Engineer: The target is a DUF2283 domain-containing protein: MASVEFDDEVKAIYIRFKDEKIAISEPLADNVVIDVDEKGEIVGIEVLLPKLDERQMEFVNKVLKAKV

The starting antibody Fv, numbered sequentially along each chain, is: VH: QVQLVESGGGVVRPGRSLRLSCAASGFTVRTNDMNWVRQAPGKGLEWVAYIKYIKGETYYRDSVKGRFTISRDDSKNTLYLQMNSLRTEDTAVYYCAREIPGNPYTGLYTRALEVWGLGTTVTVSS VL: DIVMTQSPLSLSVTPGEPASISCRSSQSLVNLRGKSELDWYLQKPGHSPQLLIYLASSRASGVPDRFSGSGSGTEYTLKISRVEAEDVGVYYCMQGYQIPLTFGQGTKLEIK

Predicted complex (target, then binder):
Amino acid sequence: MASVEFDDEVKAIYIRFKDEKIAISEPLADNVVIDVDEKGEIVGIEVLLPKLDERQMEFVNKVLKAKV
Amino acid sequence: QVQLVESGGGVVRPGRSLRLSCAASGFTVRTNDMNWVRQAPGKGLEWVAYIKYIKGETYYRDSVKGRFTISRDDSKNTLYLQMNSLRTEDTAVYYCAREIPGNPYTGLYTRALEVWGLGTTVTVSS
Amino acid sequence: DIVMTQSPLSLSVTPGEPASISCRSSQSLVNLRGKSELDWYLQKPGHSPQLLIYLASSRASGVPDRFSGSGSGTEYTLKISRVEAEDVGVYYCMQGYQIPLTFGQGTKLEIK
């Protein structure tokens, strides 16, 4: 089952598809990394959010925390 | 003035435990990927473990899995390596190292080890 | 595990002359964005390692421009255009593409 978590300290979203060990992490875009296991299957996705000011961060926290 | 200082090394018999510390200054351990790398006497460099700053997930070389635990204490800005069931093959200088921080605005992504500590020596002998 | 093989294992160079060190990986180190996750480190006698080159060809901060890196896929080269006395030490390549991270066996550079 997929899970979505927000790490407020580092402003990152982590989407986990399976509980397997990461073998390779592949940068897909400037702020997106895909984690893959030894079989080449996706384990998770790391998304780094851009640096935001306090007002913008409050908005993002409100939206992202409501999902979890 | 970014700096890493290791401590906690020593001489122990096989089967015993040691805890290495790596005190960081000039940056925050919590927001960086951190590594332990070791070097046996007269030998090359060997990666031991790392902790990802996202979720604090940990990864280890096979020969230390189940025996070593990498961790961090955010309040002390310190990285640790708990080493249990030590073997003579674990004898080495242990370095902590910080990766180059990723940059989501430029897409910089690398595991290159930019900052290294001075090392602490672990000797496992009977 | 990705095996990293360096050659030569030792090198003796006259000051002011060029030097070249090769590193070969057992698998491609090229990621999805086309970057080779290959680094070079120098460990001077009695010191901790220091980063020279990352992503195959990018110089780390404070590294003189006489150091350059090249290569892609499975073959990589570190070049020193004019060797100086301070360049003495052991050079290591490292791959950061796949866990576990692995180093080459090292190349010792000495001055003639």

Analyst: All structures and binding effects here are predicted; none are measured.

Engineer: Does the heavy-chain T31L/G107Y design retain less predicted affinity than the starting one?

Analyst: Yes, far less. Originally, T31 in CDR-H1 rests against target V10, and G107 in CDR-H3 grazes target D30. The variant cannot be placed reliably. Larger side chains may crowd the interface, but neither substitution can be blamed alone.

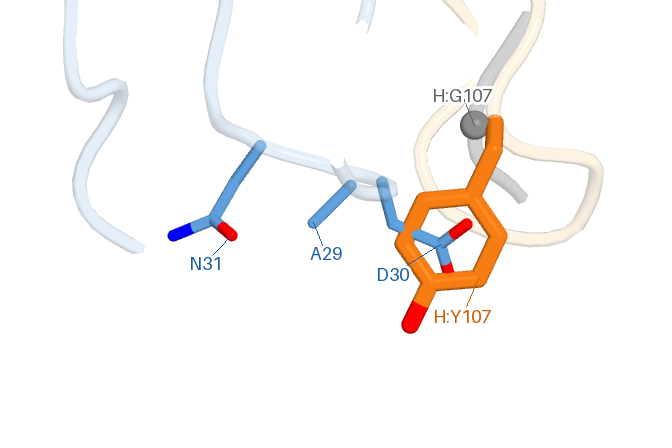
Heavy-chain G107Y is laid onto the earlier pose, old residue gray and new orange, with target A29, D30 and N31 in blue. In every panel, a dashed line is a polar contact in that particular model; a bond that most other predictions lack is treated as absent in the text.

Engineer: If built, would heavy-chain K55R with light-chain E37Q beat the running best at binding?

Analyst: The prediction is yes, and both carry forward. In CDR-H2, arginine keeps lysine's salt bridge to target E5 and adds packing against target Y14 and R16, despite the latter's like charge. Light-chain position 37 in CDR-L1 stays marginal. Arginine's broader contact may help, though it isn't isolated.

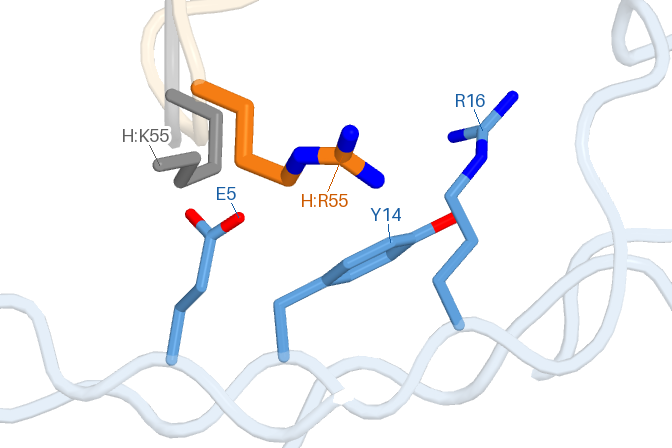
Heavy-chain K55R is shown with target E5, Y14 and R16.

Engineer: Does heavy-chain Y53M/P104E bind less well than the running best?

Analyst: No, it is predicted to bind about as well, and isn't kept. Methionine in CDR-H2 preserves the contact with target V10. Glutamate in CDR-H3 still meets target L48 but loses target N31.

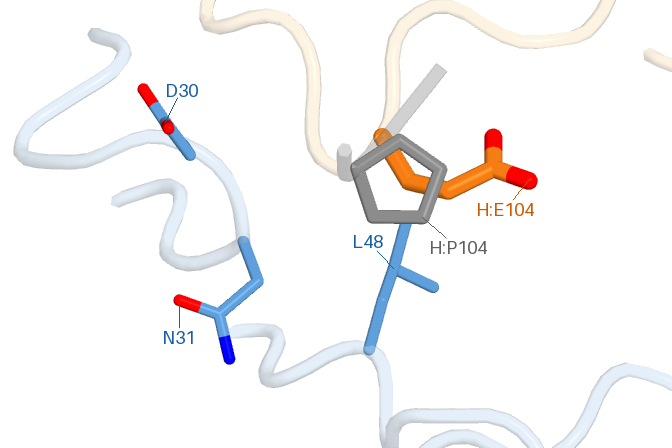
Heavy-chain P104E is shown with target D30, N31 and L48.

Engineer: Does heavy-chain I54E retain less predicted affinity than the running best?

Analyst: Yes, far less. This CDR-H2 isoleucine lies against target Y14 and E46. The variant has no dependable pose, but glutamate probably sacrifices nonpolar packing while bringing negative charge to an acidic patch.

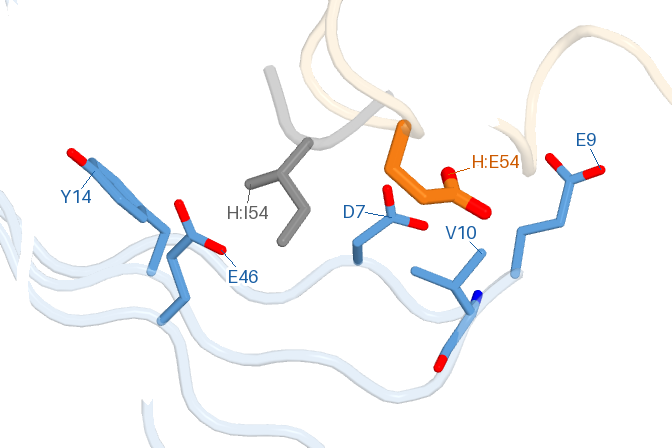
Heavy-chain I54E is laid onto the earlier pose beside target D7, E9, V10, Y14 and E46.

Engineer: Would heavy-chain Y53R/G102T/R111N, if built, beat the running best?

Analyst: Most likely, by the prediction, and all three carry forward. Threonine in CDR-H3 reaches target L48, where glycine had no stable contact. Heavy-chain R53 still meets target V10, while N111 gives up a faint contact with target S25. The added packing may help, but the credit can't be divided.

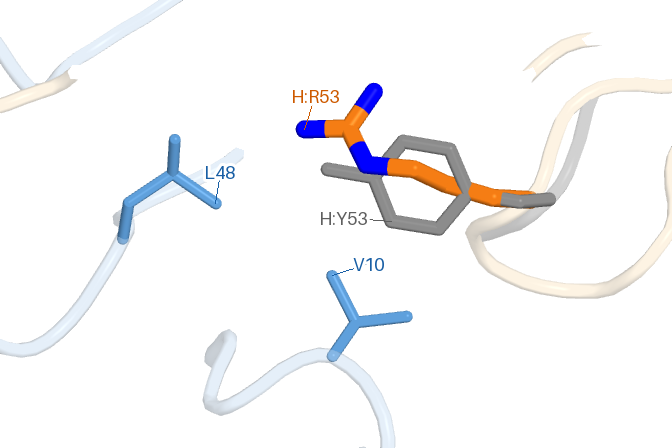
Heavy-chain Y53R is shown with target V10 and L48.

Engineer: Does light-chain P100R bind less well than the running best?

Analyst: No, it is predicted to bind better, and carries forward. Neither residue at this CDR-L3 position steadily touches the target. Heavy-chain K52 gains packing with target I22 and light-chain I99 with target A23, while other contacts disappear. The effect may be indirect; the contacts don't settle it.

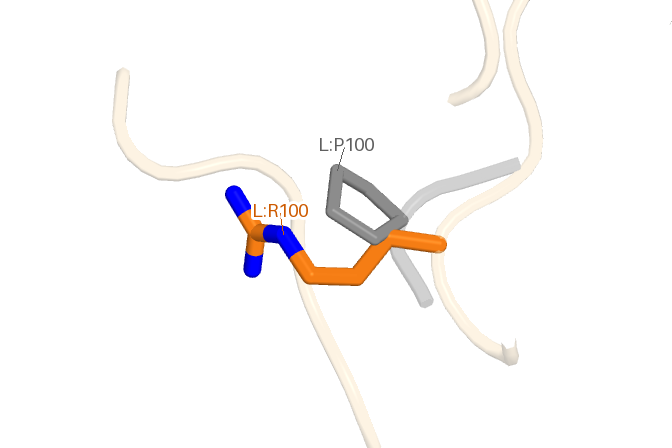
Light-chain P100R is shown with no target residue close enough to draw.

Engineer: Does heavy-chain Y59L retain less predicted affinity than the running best?

Analyst: No, about the same, so tyrosine stays. Leucine in CDR-H2 keeps contact with target K21 but loses the packing and backbone hydrogen bond with target I22. Heavy-chain E57 takes over both, which may compensate.

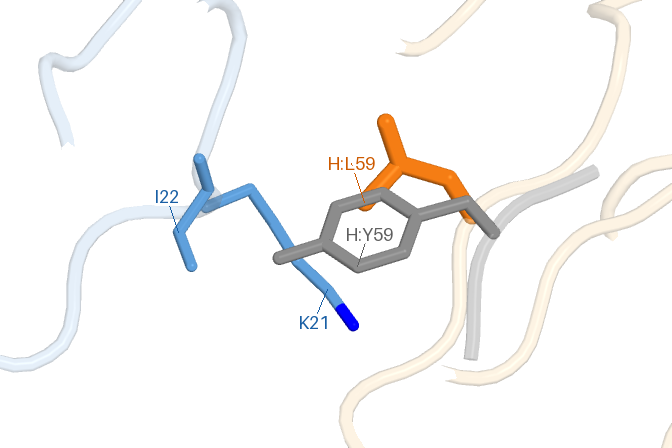
Heavy-chain Y59L is shown with target K21 and I22.

Engineer: Assuming heavy-chain G107Y/Y109L with light-chain I99F were built, would it beat the running best?

Analyst: Probably not; it is predicted to fall short. In CDR-H3, Y107 presses against target D30, and L109 leaves target V33 for S25 and E26. In CDR-L3, F99 keeps its backbone bond to target A23. Neighbouring binder residues lose packing with target L48, N31 and D30, suggesting the new contacts displace useful ones.

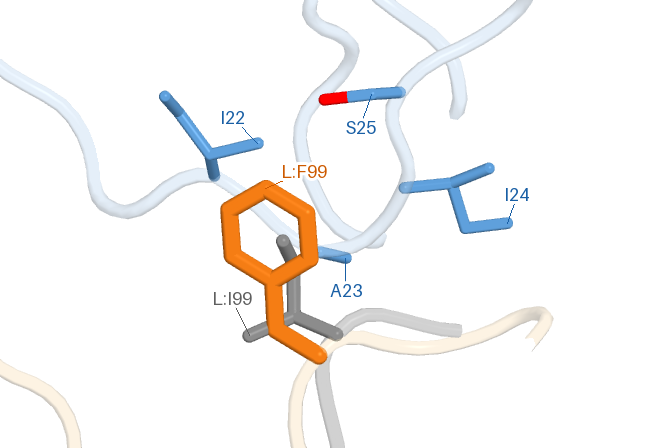
Light-chain I99F is shown with target I22, A23, I24 and S25.

Engineer: Does heavy-chain P104V with light-chain L32D bind less well than the running best?

Analyst: Yes, far less well in the prediction. Valine keeps proline's contacts and adds target D30. In CDR-L1, aspartate keeps leucine's backbone hydrogen bond to target E26 but puts like charges together. Repulsion is the likely cause, although it isn't tested alone.

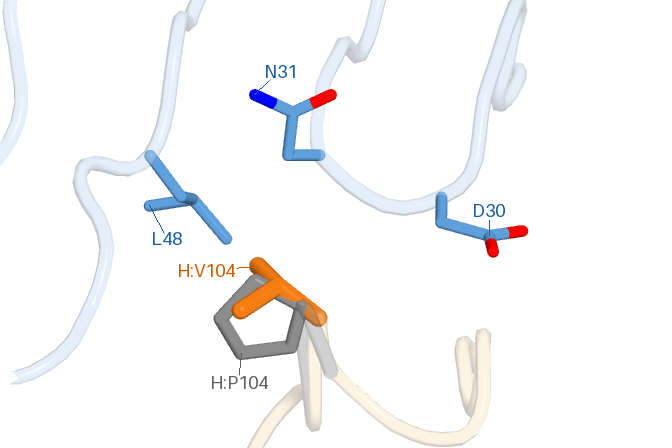
Heavy-chain P104V is shown with target D30, N31 and L48.

Engineer: Does light-chain L32I retain less predicted affinity than the running best?

Analyst: No, about the same, so leucine stays. Isoleucine holds target E26 in the same way and also reaches target P27 and L28, without evident benefit.

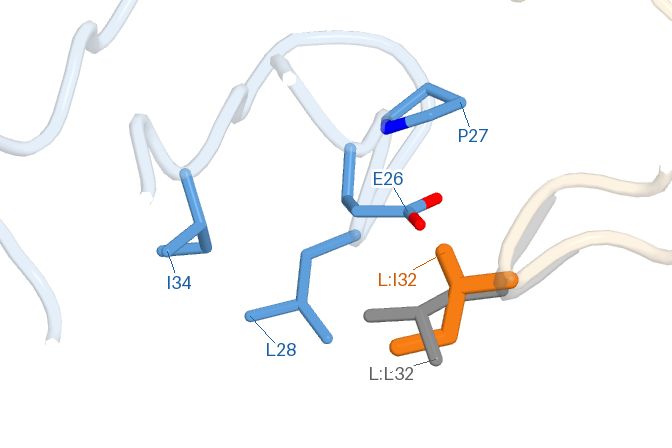
Light-chain L32I is shown with target E26, P27, L28 and I34.

Engineer: Would light-chain L32F, if built, beat the running best?

Analyst: Probably not; they are predicted to be even, and it isn't kept. Phenylalanine preserves the contacts with target E26 and adds target L28. This position seems to accept several nonpolar shapes.

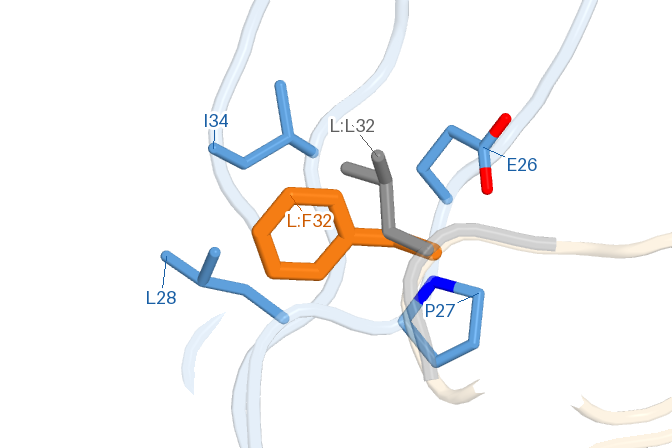
Light-chain L32F is shown with target E26, P27, L28 and I34.

Engineer: Does heavy-chain E57Q/T106S/Y109F bind less well than the running best?

Analyst: No, modelled binding is about equal, and none carries forward. Glutamine in CDR-H2 loses the salt bridge to target R16. In CDR-H3, serine still skims target D30, and phenylalanine keeps target P27 and V33 while adding S25. The bridge and the tyrosine hydroxyl look dispensable in this combination.

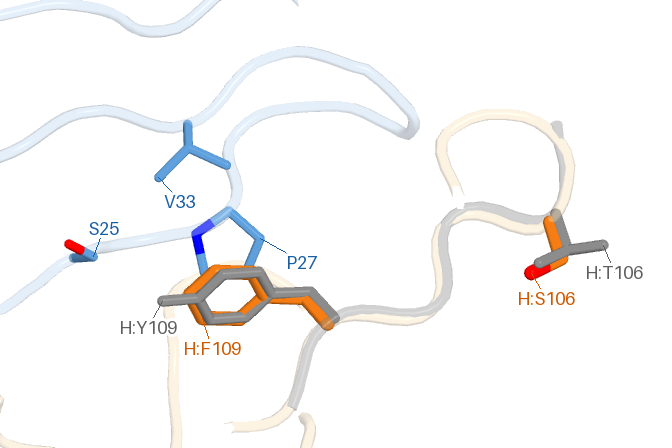
Heavy-chain T106S/Y109F is shown with target S25, P27 and V33.

Engineer: Does light-chain Y97K/I99P retain less predicted affinity than the running best?

Analyst: Yes, less. In CDR-L3, tyrosine lies against target I24 and E26 and hydrogen-bonds to the latter; lysine offers only a salt bridge to E26. Proline, lacking an amide hydrogen, loses the backbone bond to target A23. Either loss could be responsible.

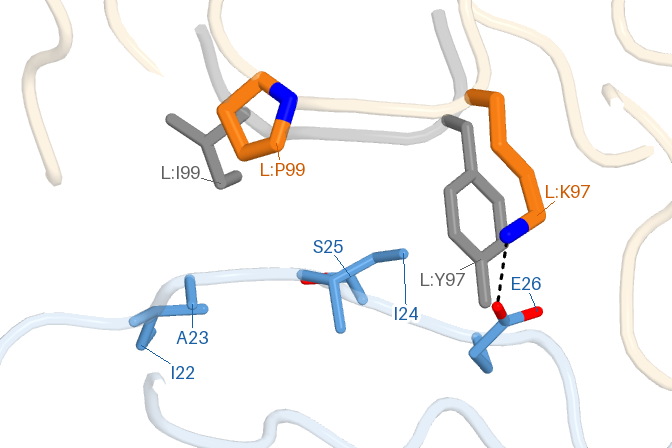
Light-chain Y97K/I99P is shown with target I22 through E26.

Engineer: Assuming heavy-chain I54H/G107H were built, would it beat the running best?

Analyst: Probably not; it is predicted to fall far short. The histidines hydrogen-bond to target D7 and D30, respectively. However, position 54 leaves target Y14 and E46, and heavy-chain K52 loses its bridge to E46. The polar gains, including new salt bridges from heavy-chain R55, apparently don't compensate.

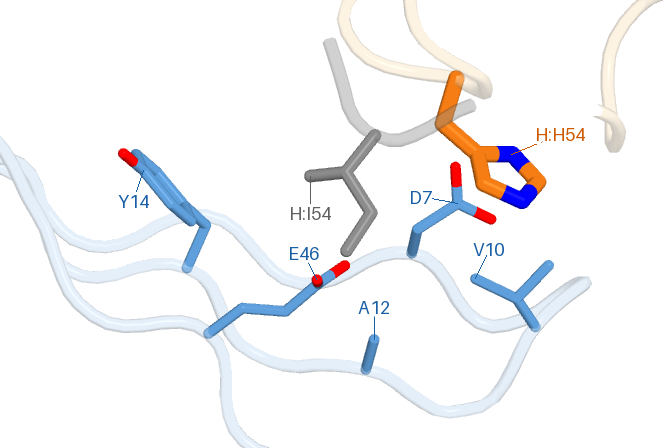
Heavy-chain I54H is shown with target D7, V10, A12, Y14 and E46.

Engineer: Does heavy-chain K52R/E57Q with light-chain N31D bind less well than the running best?

Analyst: Yes, predicted binding is weaker. In CDR-H2, arginine bridges target D35 as well as E46 but leaves target I22, and glutamine loses the bridge to target R16. In CDR-L1, aspartate still meets target P27. Its charge may suit this acidic stretch poorly, but the contacts identify no clear cause.

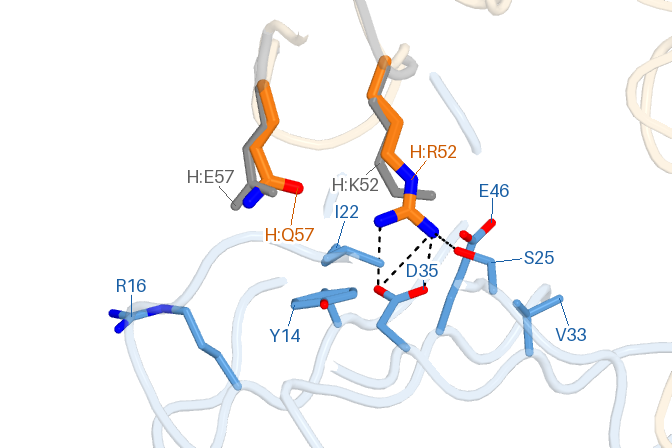
Heavy-chain K52R/E57Q is shown with target residues including R16, I22, S25, D35 and E46.

Engineer: Does heavy-chain K52R/R55G/T102R retain less predicted affinity than the running best?

Analyst: No, about the same, and it isn't kept. Heavy-chain R52 adds a bridge to target D35, G55 gives up target E5 and Y14, and R102 only brushes target L48. Glycine also removes a like charge near target R16, so gains and losses may cancel.

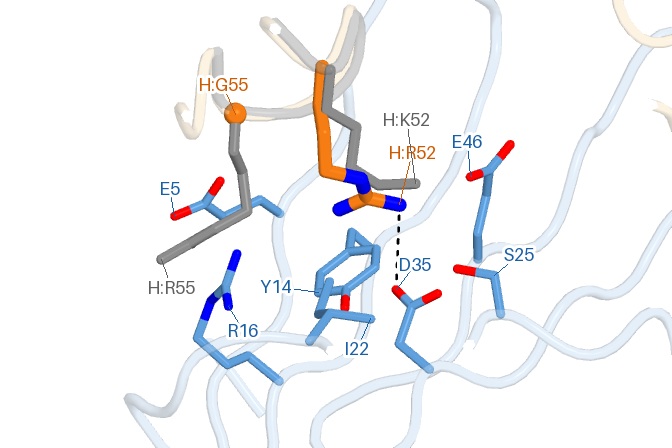
Heavy-chain K52R/R55G is shown with target residues including E5, Y14, R16, D35 and E46.

Engineer: Would heavy-chain I54M, if built, beat the running best?

Analyst: Probably not; the prediction puts them level, so isoleucine stays. Methionine keeps target V10 and Y14, trading target E46 for D7 and A12. Staying nonpolar plausibly explains why it is tolerated where glutamate is not.

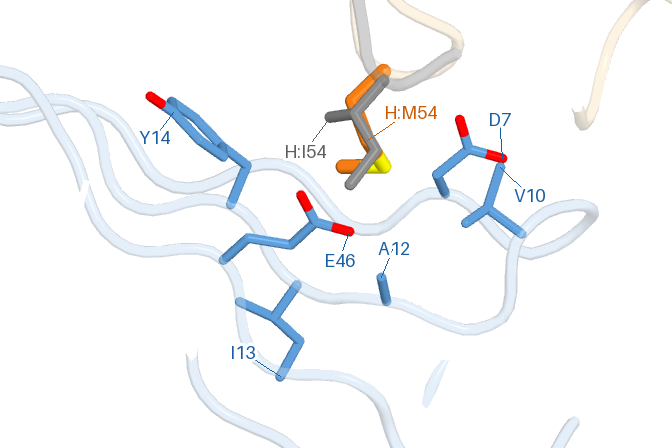
Heavy-chain I54M is shown with target D7, V10, A12, I13, Y14 and E46.

Engineer: Which design is best overall?

Analyst: The one with heavy-chain Y53R/K55R/G102T/R111N and light-chain E37Q/P100R. Its interface is confidently modelled, and it is predicted to bind far better than the start: VH: QVQLVESGGGVVRPGRSLRLSCAASGFTVRTNDMNWVRQAPGKGLEWVAYIKRIRGETYYRDSVKGRFTISRDDSKNTLYLQMNSLRTEDTAVYYCAREIPTNPYTGLYTNALEVWGLGTTVTVSS VL: DIVMTQSPLSLSVTPGEPASISCRSSQSLVNLRGKSQLDWYLQKPGHSPQLLIYLASSRASGVPDRFSGSGSGTEYTLKISRVEAEDVGVYYCMQGYQIRLTFGQGTKLEIK

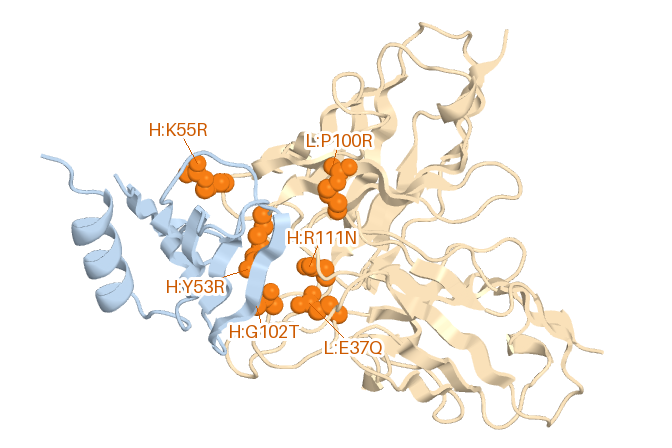
The final complex shows the target pale blue, the binder pale orange and the substituted side chains as orange spheres.

Engineer: What does this target want from a binder?

Analyst: The predictions favor nonpolar packing flanked by positive charges facing the target's acids. On the heavy chain, that means isoleucine or methionine at 54 against target V10 and Y14, with basic residues at 30, 52 and 55 meeting target D7, E46 and E5, though the charge at 55 can go in one combination. They also favor an aromatic ring at heavy-chain 109 over target P27 and V33, and possibly threonine at 102 beside target L48.

On the light chain, they favor a nonpolar residue at 32 beside target E26, tyrosine at 97, a residue at 99 that keeps the backbone bond to target A23, and arginine over proline at 100. They disfavor glutamate at heavy-chain 54. From combined substitutions only, they also argue against histidine there, bulky residues at heavy-chain 107 and acids at light-chain 31 or 32. Extra contacts alone do not reliably improve predicted binding.